# Side-chain changes in a minibinder against a Nevskiaceae glyoxalase-family protein

The site posed a mixed chemical problem: greasy side chains, which favor burial, lay among charged ones, which need water or a polar partner. The target was a glyoxalase/bleomycin resistance protein/dioxygenase superfamily protein from Nevskiaceae, and the binder had 94 residues. All structures and binding effects were computed, and no binder was made or tested.

Target sequence: MGADTSGPIRQLAYVVDDLDASIDRWVRLHGVGPWTVFRNAAMRGSCRGEPTEVRMHVALSYRDELQIELIQSLSRTPSPYQHADGRPRRGMHHIAWHSTDLDRDIADAKRRGLAPVFEAGNGVVRVADFEAPDESGPLYELIEAVPAVLDGFADGCRQCADWDGITAIAADFDLGKPASP

Starting binder: SYNYYYDKLSKKDKKIVKKVVKKVKKKAEKKGLTSLLPLLIDIVASTYLAIKKASKRSISFFKAITRALFDDYVKDDKEFDELLDLIIEEIKKE

Co-folded model of the target and the binder:
């Protein structure tokens, strides 16, 4: 990755078919919880050179200082949730680092030979995803480390450290928007 | 005006939100934070619901939730951020 990726991996992300079933499995099988859920989230940007908007349900939780992200794709637009040939990406989707200078780190990643796949934002957070040439591994994501991202990460880590071991979902937000003229 | 989140509130919560909207509107007009006033009641309603749902979260979290809901309407990031500061401040007084 770029110069600012010398820090720890901050996120593992999985693409899942059913967000709520996957949350239940992570609680029961791995002891990871509670989860914060964002339903109908949207990100706008570009995927493999095409303008796009992707929509998904997202759930976040934490083991120590590692964020676990579960993504249920809701859209059929160009997205990082399929390979270039259209086959769906399932399971382990990306690993991610926080970036303190996203534009610089994107430029550095391109100079190192990483292929850009997805760059998008929602007005709050920006991300950029890359694939390594000649590798069939996960994508590699940079997450812009703005105050909302850092504060949310810290809040989530504390919530998981204080977890009762039972409550699966701590908060469930619907980010869906009604049609507007 | 746009009332999607407001219309879903209980009668008690509607009263609180209307009170907050009145106070925020006065302050926002004085500061020239006027571009989003047609949506103000729904911005306040959605922020209020987020705070009720997860009151222990940081201010930046509530701003992020609200921004995600209204991103399509935001033309000036600084104006929106200042408006949200006024909204959160007034909600916390209630």
């Amino acid at each position: 990755m770029g110069a600012d990726t010398s820090g720890p991996i901050r996120q593992l992300a999985y693409v899942v078919d059913d967000l709520d079933a996957s949350i239940d499995r992570w609680v029961r099988l791995h002891g990871v919880g509670p989860w914060t859920v964002f339903r109908n989230a949207a990100m706008r940007g570009s995927c493999r050179g095409e303008p796009t908007e992707v929509r998904m349900h997202v759930a976040l939780s934490y083991r120590d200082e590692l964020q676990i992200e579960l993504i249920q794709s809701l859209s059929r637009t160009p997205s990082p949730y399929q390979h270039a040939d259209g086959r769906p990406r399932r399971g382990m989707h990306h690993i991610a680092w926080h970036s303190t200078d996203l534009d610089r780190d994107i430029a550095d990643a391109k100079r190192r030979g990483l292929a850009p796949v997805f760059e998008a934002g929602n007005g709050v957070v920006r991300v950029a995803d890359f694939e390594a040439p000649d590798e069939s591994g996960p994508l590699y994501e940079l997450i812009e480390a703005v105050p909302a991202v850092l504060d949310g990460f810290a809040d989530g880590c504390r919530q998981c450290a204080d977890w009762d071991g039972i409550t699966a979902i701590a908060a469930d937000f619907d980010l869906g928007k009604p049609a507007s003229p | 005006s746009y009332n999607y989140y407001y219309d879903k509130l209980s009668k008690k919560d509607k009263k609180i939100v209307k009170k907050v909207v009145k106070k925020v509107k006065k302050k926002a007009e004085k500061k020239g934070l006027t571009s989003l006033l047609p949506l103000l009641i729904d911005i306040v309603a959605s922020t209020y619901l987020a705070i009720k749902k997860a009151s222990k979260r940081s201010i930046s979290f509530f701003k992020a939730i609200t921004r995600a809901l209204f991103d399509d309407y935001v033309k000036d990031d600084k104006e929106f951020d200042e408006l949200l500061d006024l909204i959160i401040e007034e909600i916390k007084k209630e």

The target offered a hydrophobic patch of Phe38, Val124, Phe173 and Leu175, bordered by the acidic Asp151 and Asp155 and the basic Arg44 and Lys177. The binder met it mainly through helix 4 and the preceding loop. Each mutant was made from and compared with the running best, initially the starting design.

## Helix 4 and its approach

S60A/D72Y changed both ends of the binder's helix 4, where Ser60 had hydrogen-bonded to target Asp151 and Asp72 had formed salt bridges with target Arg44 and Lys177. The modelled interaction got weaker, and the mutant could not be placed reliably. Losing polar partners at either end could have been responsible.

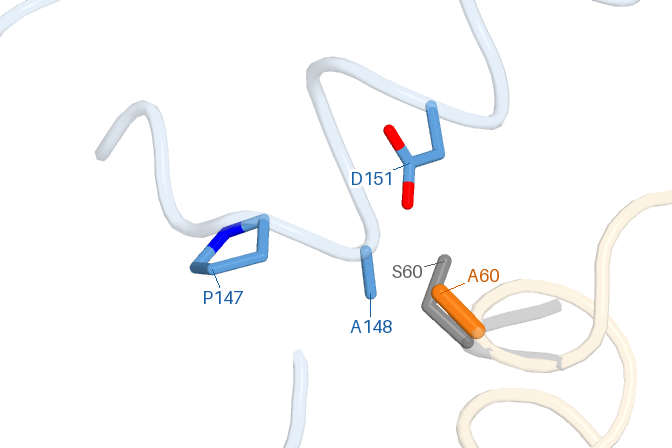
S60A near target Ala148 and Asp151, with the old side chain gray, the new one orange and target residues blue. Only one of the repeated predictions is pictured each time, with dashes for its possible hydrogen bonds; the text goes by what most predictions agree on, which may be fewer bonds.

Y4S/S58A replaced binder Tyr4, which rested against target Pro178 from helix 1, and loop residue Ser58, which hydrogen-bonded to target Asp155 through both backbone and side chain. The pair was predicted to be very harmful. No dependable arrangement emerged, and the loss of an aromatic ring could not be separated from that of a hydroxyl.

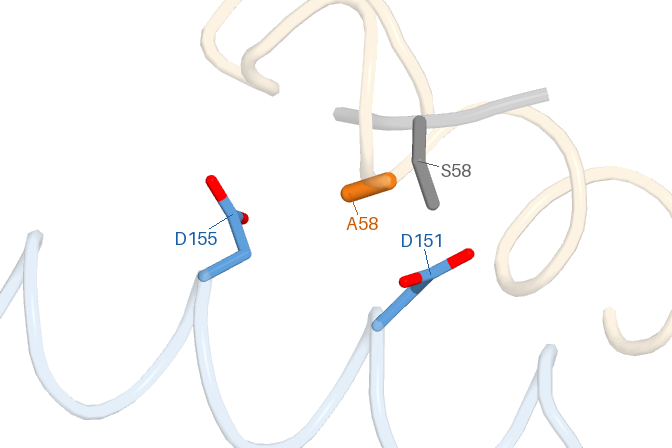
S58A near target Asp151 and Asp155.

S58G/A64P altered the same serine along with binder Ala64, which touched target Val124 from helix 4. The modelled interaction weakened, leaving the binder's position uncertain. Glycine has no hydroxyl to offer the aspartate, and proline interrupts helical hydrogen bonding, so either was a plausible cause.

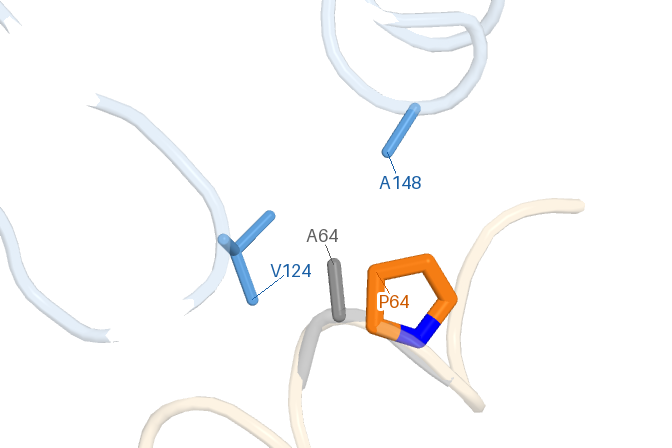
A64P near target Val124 and Ala148.

In K53W/A64T, Ala64 and its Val124 contact were changed together with binder Lys53 of helix 3, which had bonded to the backbone of target Asp172 and lain against Phe173. The modelled interaction became much weaker, with no trustworthy placement. Tryptophan may have been a poor stand-in for the flexible lysine, or threonine too polar beside the valine.

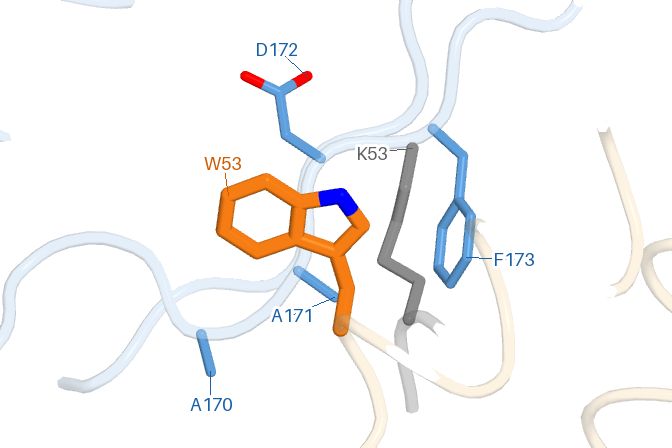
K53W near target Ala171, Asp172 and Phe173.

## Margins of the hydrophobic patch

R67Q shortened a helix 4 side chain of the binder that had leaned on target Gly123 and Val124. It was predicted to be harmless, though no improvement. Gln67 kept the Val124 contact and hydrogen-bonded to the Gly123 backbone, suggesting that positive charge was dispensable here. The starting design remained the running best.

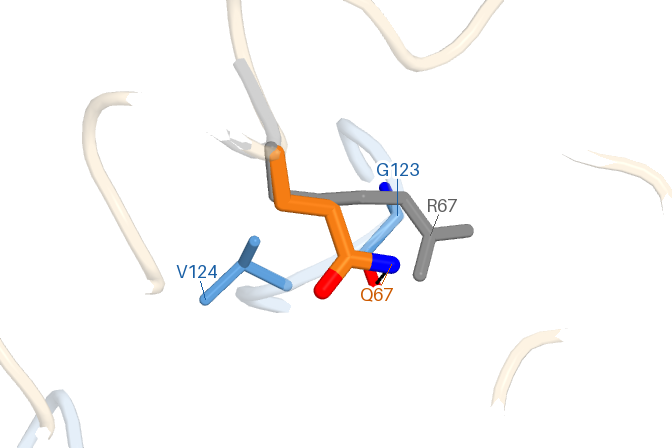
R67Q beside target Gly123 and Val124.

A54W enlarged a binder loop residue that had only grazed target Phe173. This change was predicted to be harmful. The complex was no longer well defined, perhaps because the loop had too little room for an indole ring.

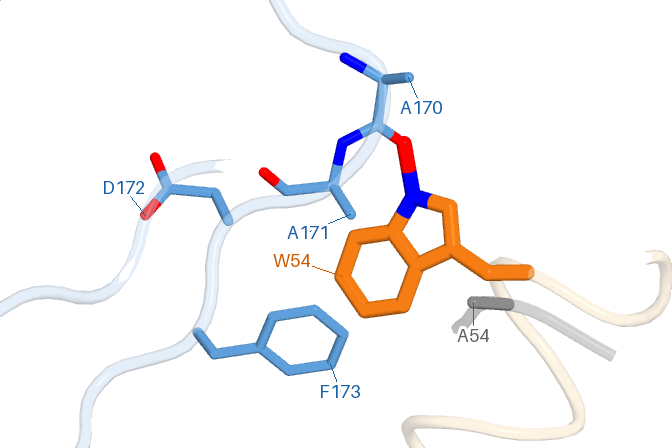
A54W near target Asp172 and Phe173.

A68Q/L69Y changed neighbors on the binder's helix 4 that both touched target Leu175, with Ala68 also making a backbone hydrogen bond to Lys177. The modelled interaction stayed about the same, and the pair was not kept. Both new residues met Leu175, while Gln68 lost the Lys177 bond but reached and hydrogen-bonded to target Asn122. Gains and losses may have cancelled.

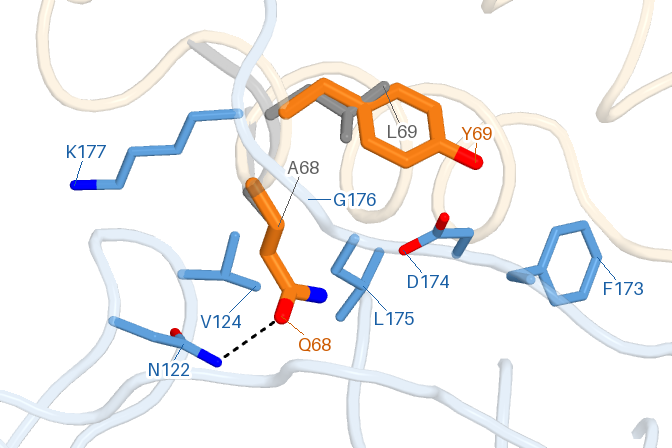
A68Q/L69Y near target Asn122, Val124, Leu175 and Lys177.

A54W/A64F put aromatic rings in place of the binder alanines beside target Phe173 and Val124, respectively. Here the modelled interaction got far weaker, and no reliable complex was found. Because the loss exceeded that from A54W alone, Phe64 probably added harm, possibly by crowding the space over Val124.

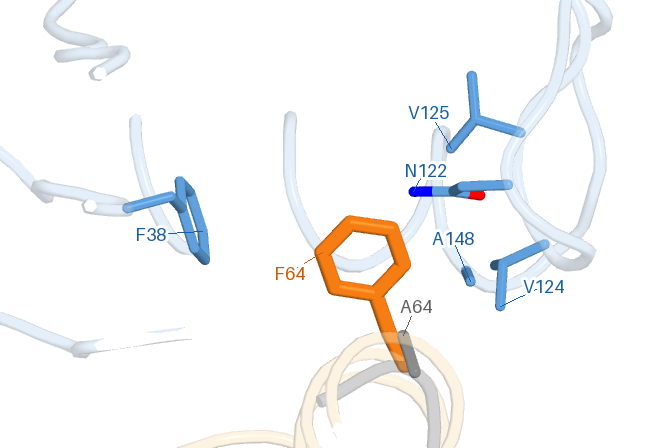
A64F near target Phe38, Val124 and Ala148.

## The charged rim and the Phe173 strand

Y5K/D71E replaced binder Tyr5 in helix 1, hydrogen-bonded to the backbone of target Gly176, and Asp71 in helix 4, which brushed target Arg44, Asn122, Gly123 and Lys177. Together they were predicted to be harmful. Glu71 formed a salt bridge with Arg44 and touched Asn122, but Lys5 made no lasting contact, so losing the tyrosine was the likelier cost.

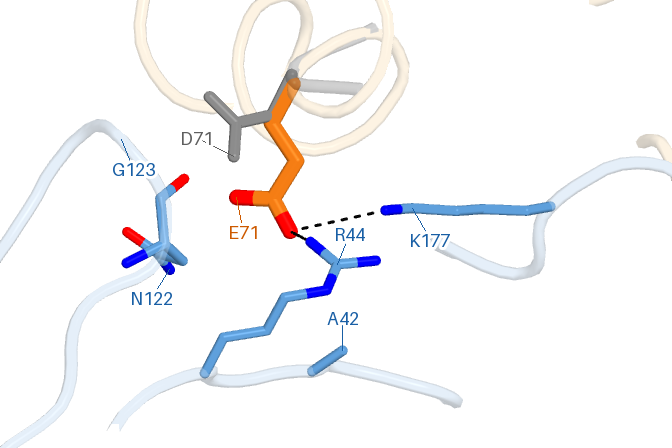
D71E near target Arg44, Asn122, Gly123 and Lys177.

A50Y/K53R altered the binder's helix 3, where Ala50 lay just within reach of target Phe173 and Lys53 engaged Phe173 and the Asp172 backbone. A weaker modelled interaction resulted. Tyr50 met Phe173 and bonded to the backbone of target Asp174, and binder Tyr4 and Tyr5 gained bonds to that aspartate too. However, Arg53 only skimmed the target, and binder Ser60 and Arg67 lost packing against Asp151 and Gly123. The new contacts apparently did not repay those lost.

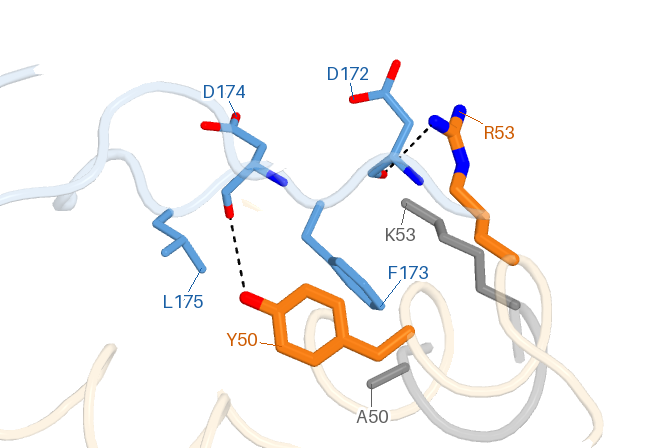
A50Y/K53R beside target Asp172, Phe173 and Asp174.

D72Y, now alone, replaced the binder carboxylate that paired with target Arg44 and Lys177. The modelled interaction got weaker. Tyr72 lay against target Pro181 instead, and binder Ser60 lost its packing against Asp151. Binder Asp71 and Lys8 formed new salt bridges with target Arg44 and Asp174, yet the result suggested that this basic rim still preferred an acid at position 72.

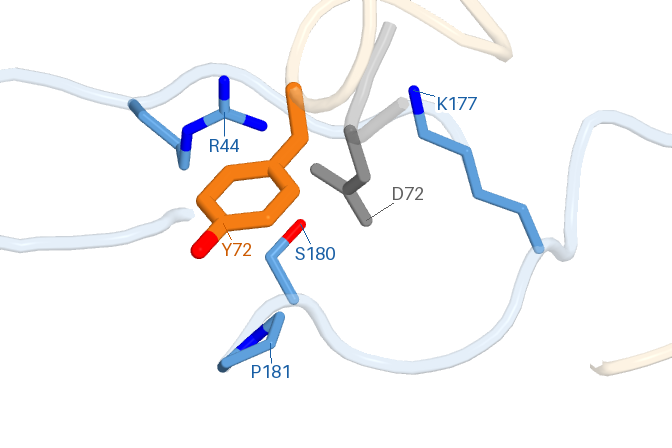
D72Y near target Arg44, Lys177 and Pro181.

## The contact face of helix 4

I65N/F70T made the binder's helix 4 more polar. Ile65 had nestled against target Phe38 and Phe173, whereas Phe70 had no persistent target contact. The prediction was for a very harmful effect, with no settled binding arrangement. An amide probably suited the aromatic patch poorly, although removing Phe70 might also have disturbed the binder's own fold.

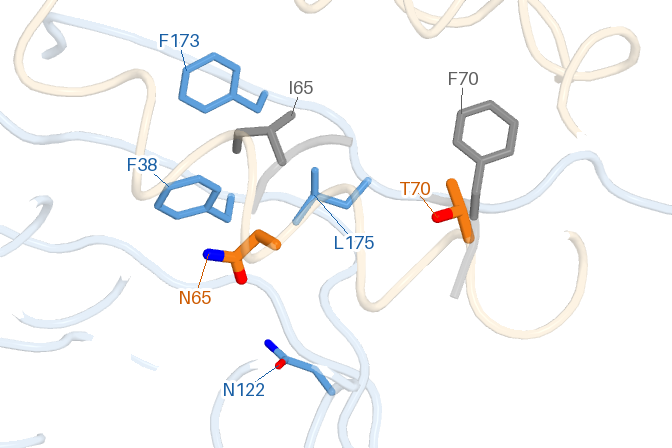
I65N/F70T near target Phe38, Phe173 and Leu175.

A68L enlarged the binder alanine that touched target Leu175 and bonded through its backbone to Lys177. The modelled interaction got stronger, and this mutant became the running best. Leu68 kept both contacts and extended to target Asn122 and Val124, probably covering nonpolar surface that a methyl group had left open.

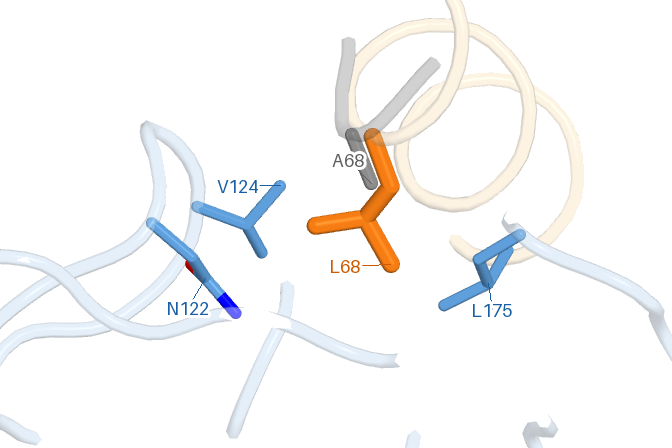
A68L beside target Asn122, Val124 and Leu175.

F61N/Y73I removed aromatic rings from both ends of the binder's helix 4. Phe61 had lain against target Phe38 and Phe173, while Tyr73 bonded to Ser180 and touched Pro181. The modelled interaction weakened sharply, and the binder's placement became unreliable. Uncovering the target's phenylalanines was a likely cause, though Y73I may have contributed.

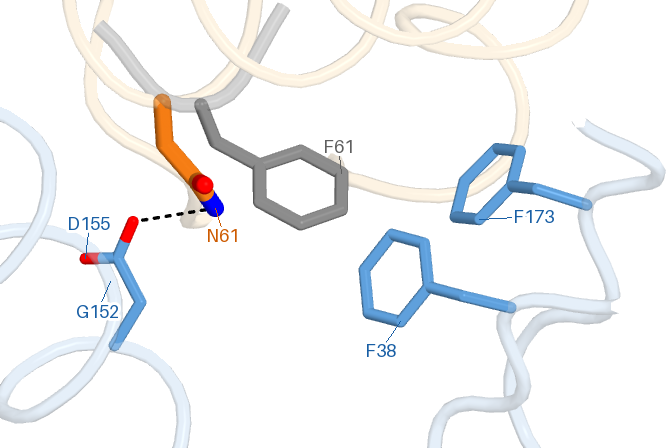
F61N near target Phe38, Asp155 and Phe173.

D71E was next made by itself, lengthening the binder aspartate that lightly touched target Arg44, Asn122 and Gly123. It was predicted to be harmless but no help, and was not kept. Glu71 bonded to the Gly123 backbone and paired with target Lys177, while binder Leu68 lost its backbone bond to that lysine, perhaps an even trade.

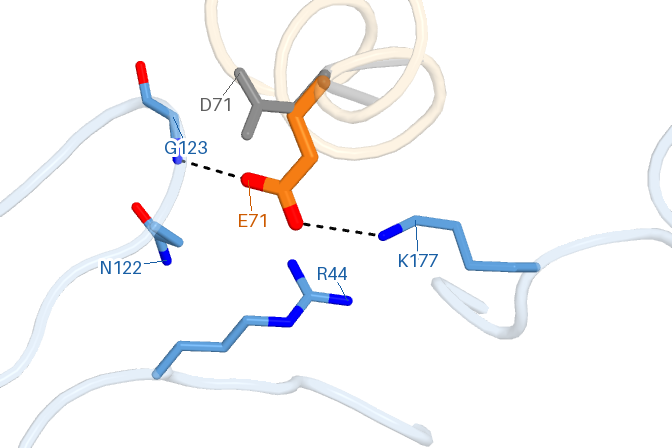
D71E near target Arg44, Gly123 and Lys177.

A64I/D71E combined that change to the loosely contacting Asp71 with replacement of the binder alanine over target Val124. The pair was predicted to be helpful and became the running best. Ile64 stayed on Val124, and Glu71 engaged target Arg44 and the Gly123 backbone. Binder Arg57, Phe61 and Leu68 gained packing against target Gln159, Thr36 and Phe38, respectively, although Leu68 lost its Lys177 bond. Since D71E alone had been neutral, isoleucine probably improved the fit, by itself or in concert with the glutamate.

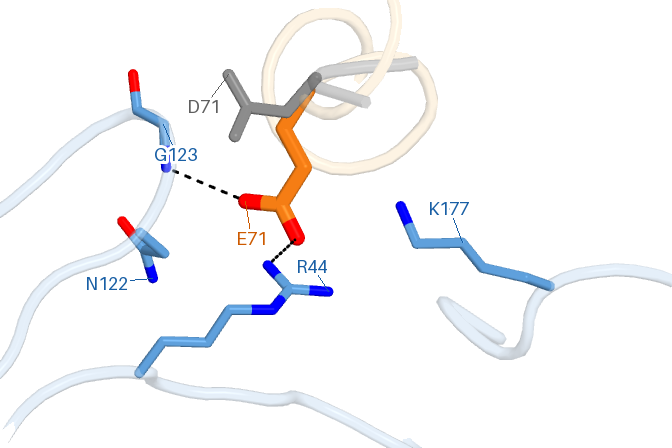
D71E, within A64I/D71E, near target Arg44, Asn122 and Gly123.

## The loop and the first turns of helix 4

S55E/T66E placed glutamates at binder Ser55 in the loop and Thr66 in helix 4, neither of which had a steady partner on the target. The modelled interaction strengthened, making this the running best. Neither glutamate made a lasting target contact, so the contacts did not explain the gain.

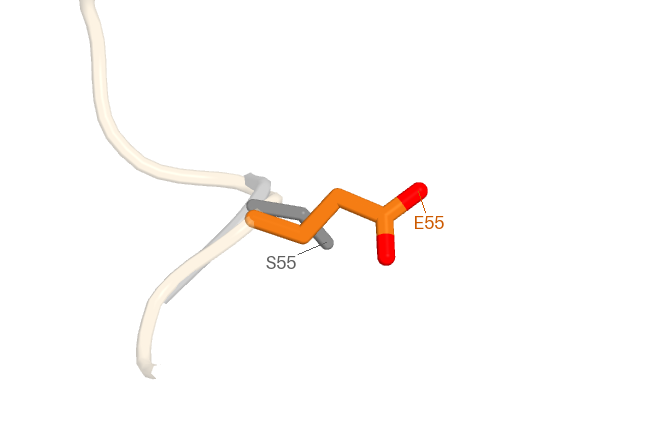
S55E, with no target residue close enough to be drawn.

S60G/F61Y changed binder Ser60, hydrogen-bonded to target Asp151, and Phe61, now resting on target Thr36 and Phe173. The combination was predicted to be very harmful and gave no credible placement. Glycine removed a hydroxyl and may have loosened the helix, while tyrosine may have forced a hydroxyl into a snug space. Their effects were not separated.

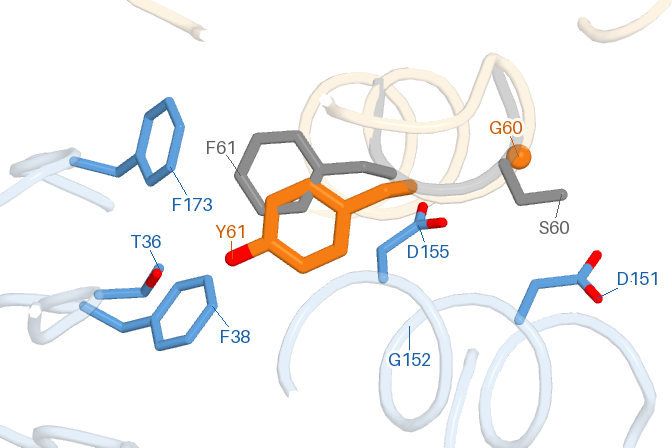
S60G/F61Y near target Thr36, Asp151, Asp155 and Phe173.

## The interface as a whole

The best design carried S55E/A64I/T66E/A68L/D71E. Its modelled interaction was much stronger than that of the starting design, and its interface was predicted with confidence.

Final binder: SYNYYYDKLSKKDKKIVKKVVKKVKKKAEKKGLTSLLPLLIDIVASTYLAIKKAEKRSISFFKIIERLLFEDYVKDDKEFDELLDLIIEEIKKE

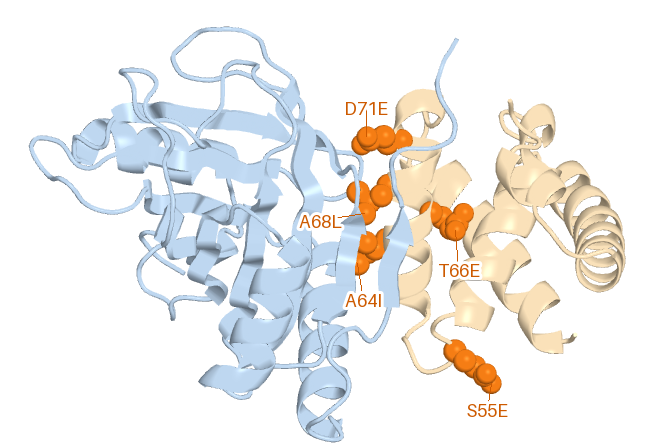
The final complex, with the target pale blue, the binder pale orange and side chains that differ from the start as orange spheres.

The predictions favored a hydrophobic face on the binder's helix 4, with Phe61, Ile64, Ile65, Leu68 and Leu69 covering target Phe38, Val124, Phe173 and Leu175. Medium-sized aliphatic side chains suited positions 64 and 68, with the clearest evidence for Leu68.

Around that face, they favored acids at binder positions 71 and 72 opposite target Arg44, and serines at 58 and 60 for target Asp155 and Asp151. The best design also retained binder Arg57 against target Asp155, Lys53 against the Asp172 backbone and Tyr4 against Pro178. Binder position 67 accepted glutamine, and glutamates at 55 and 66 were favored as a pair for unexplained reasons.

The predictions argued against tryptophan at binder position 54 and tyrosine at 72. Less firmly, because these changes came in pairs, they also argued against losing Tyr4, Tyr5, Lys53 or either serine, against added polarity at 61 or 65, and against proline, threonine or phenylalanine at 64.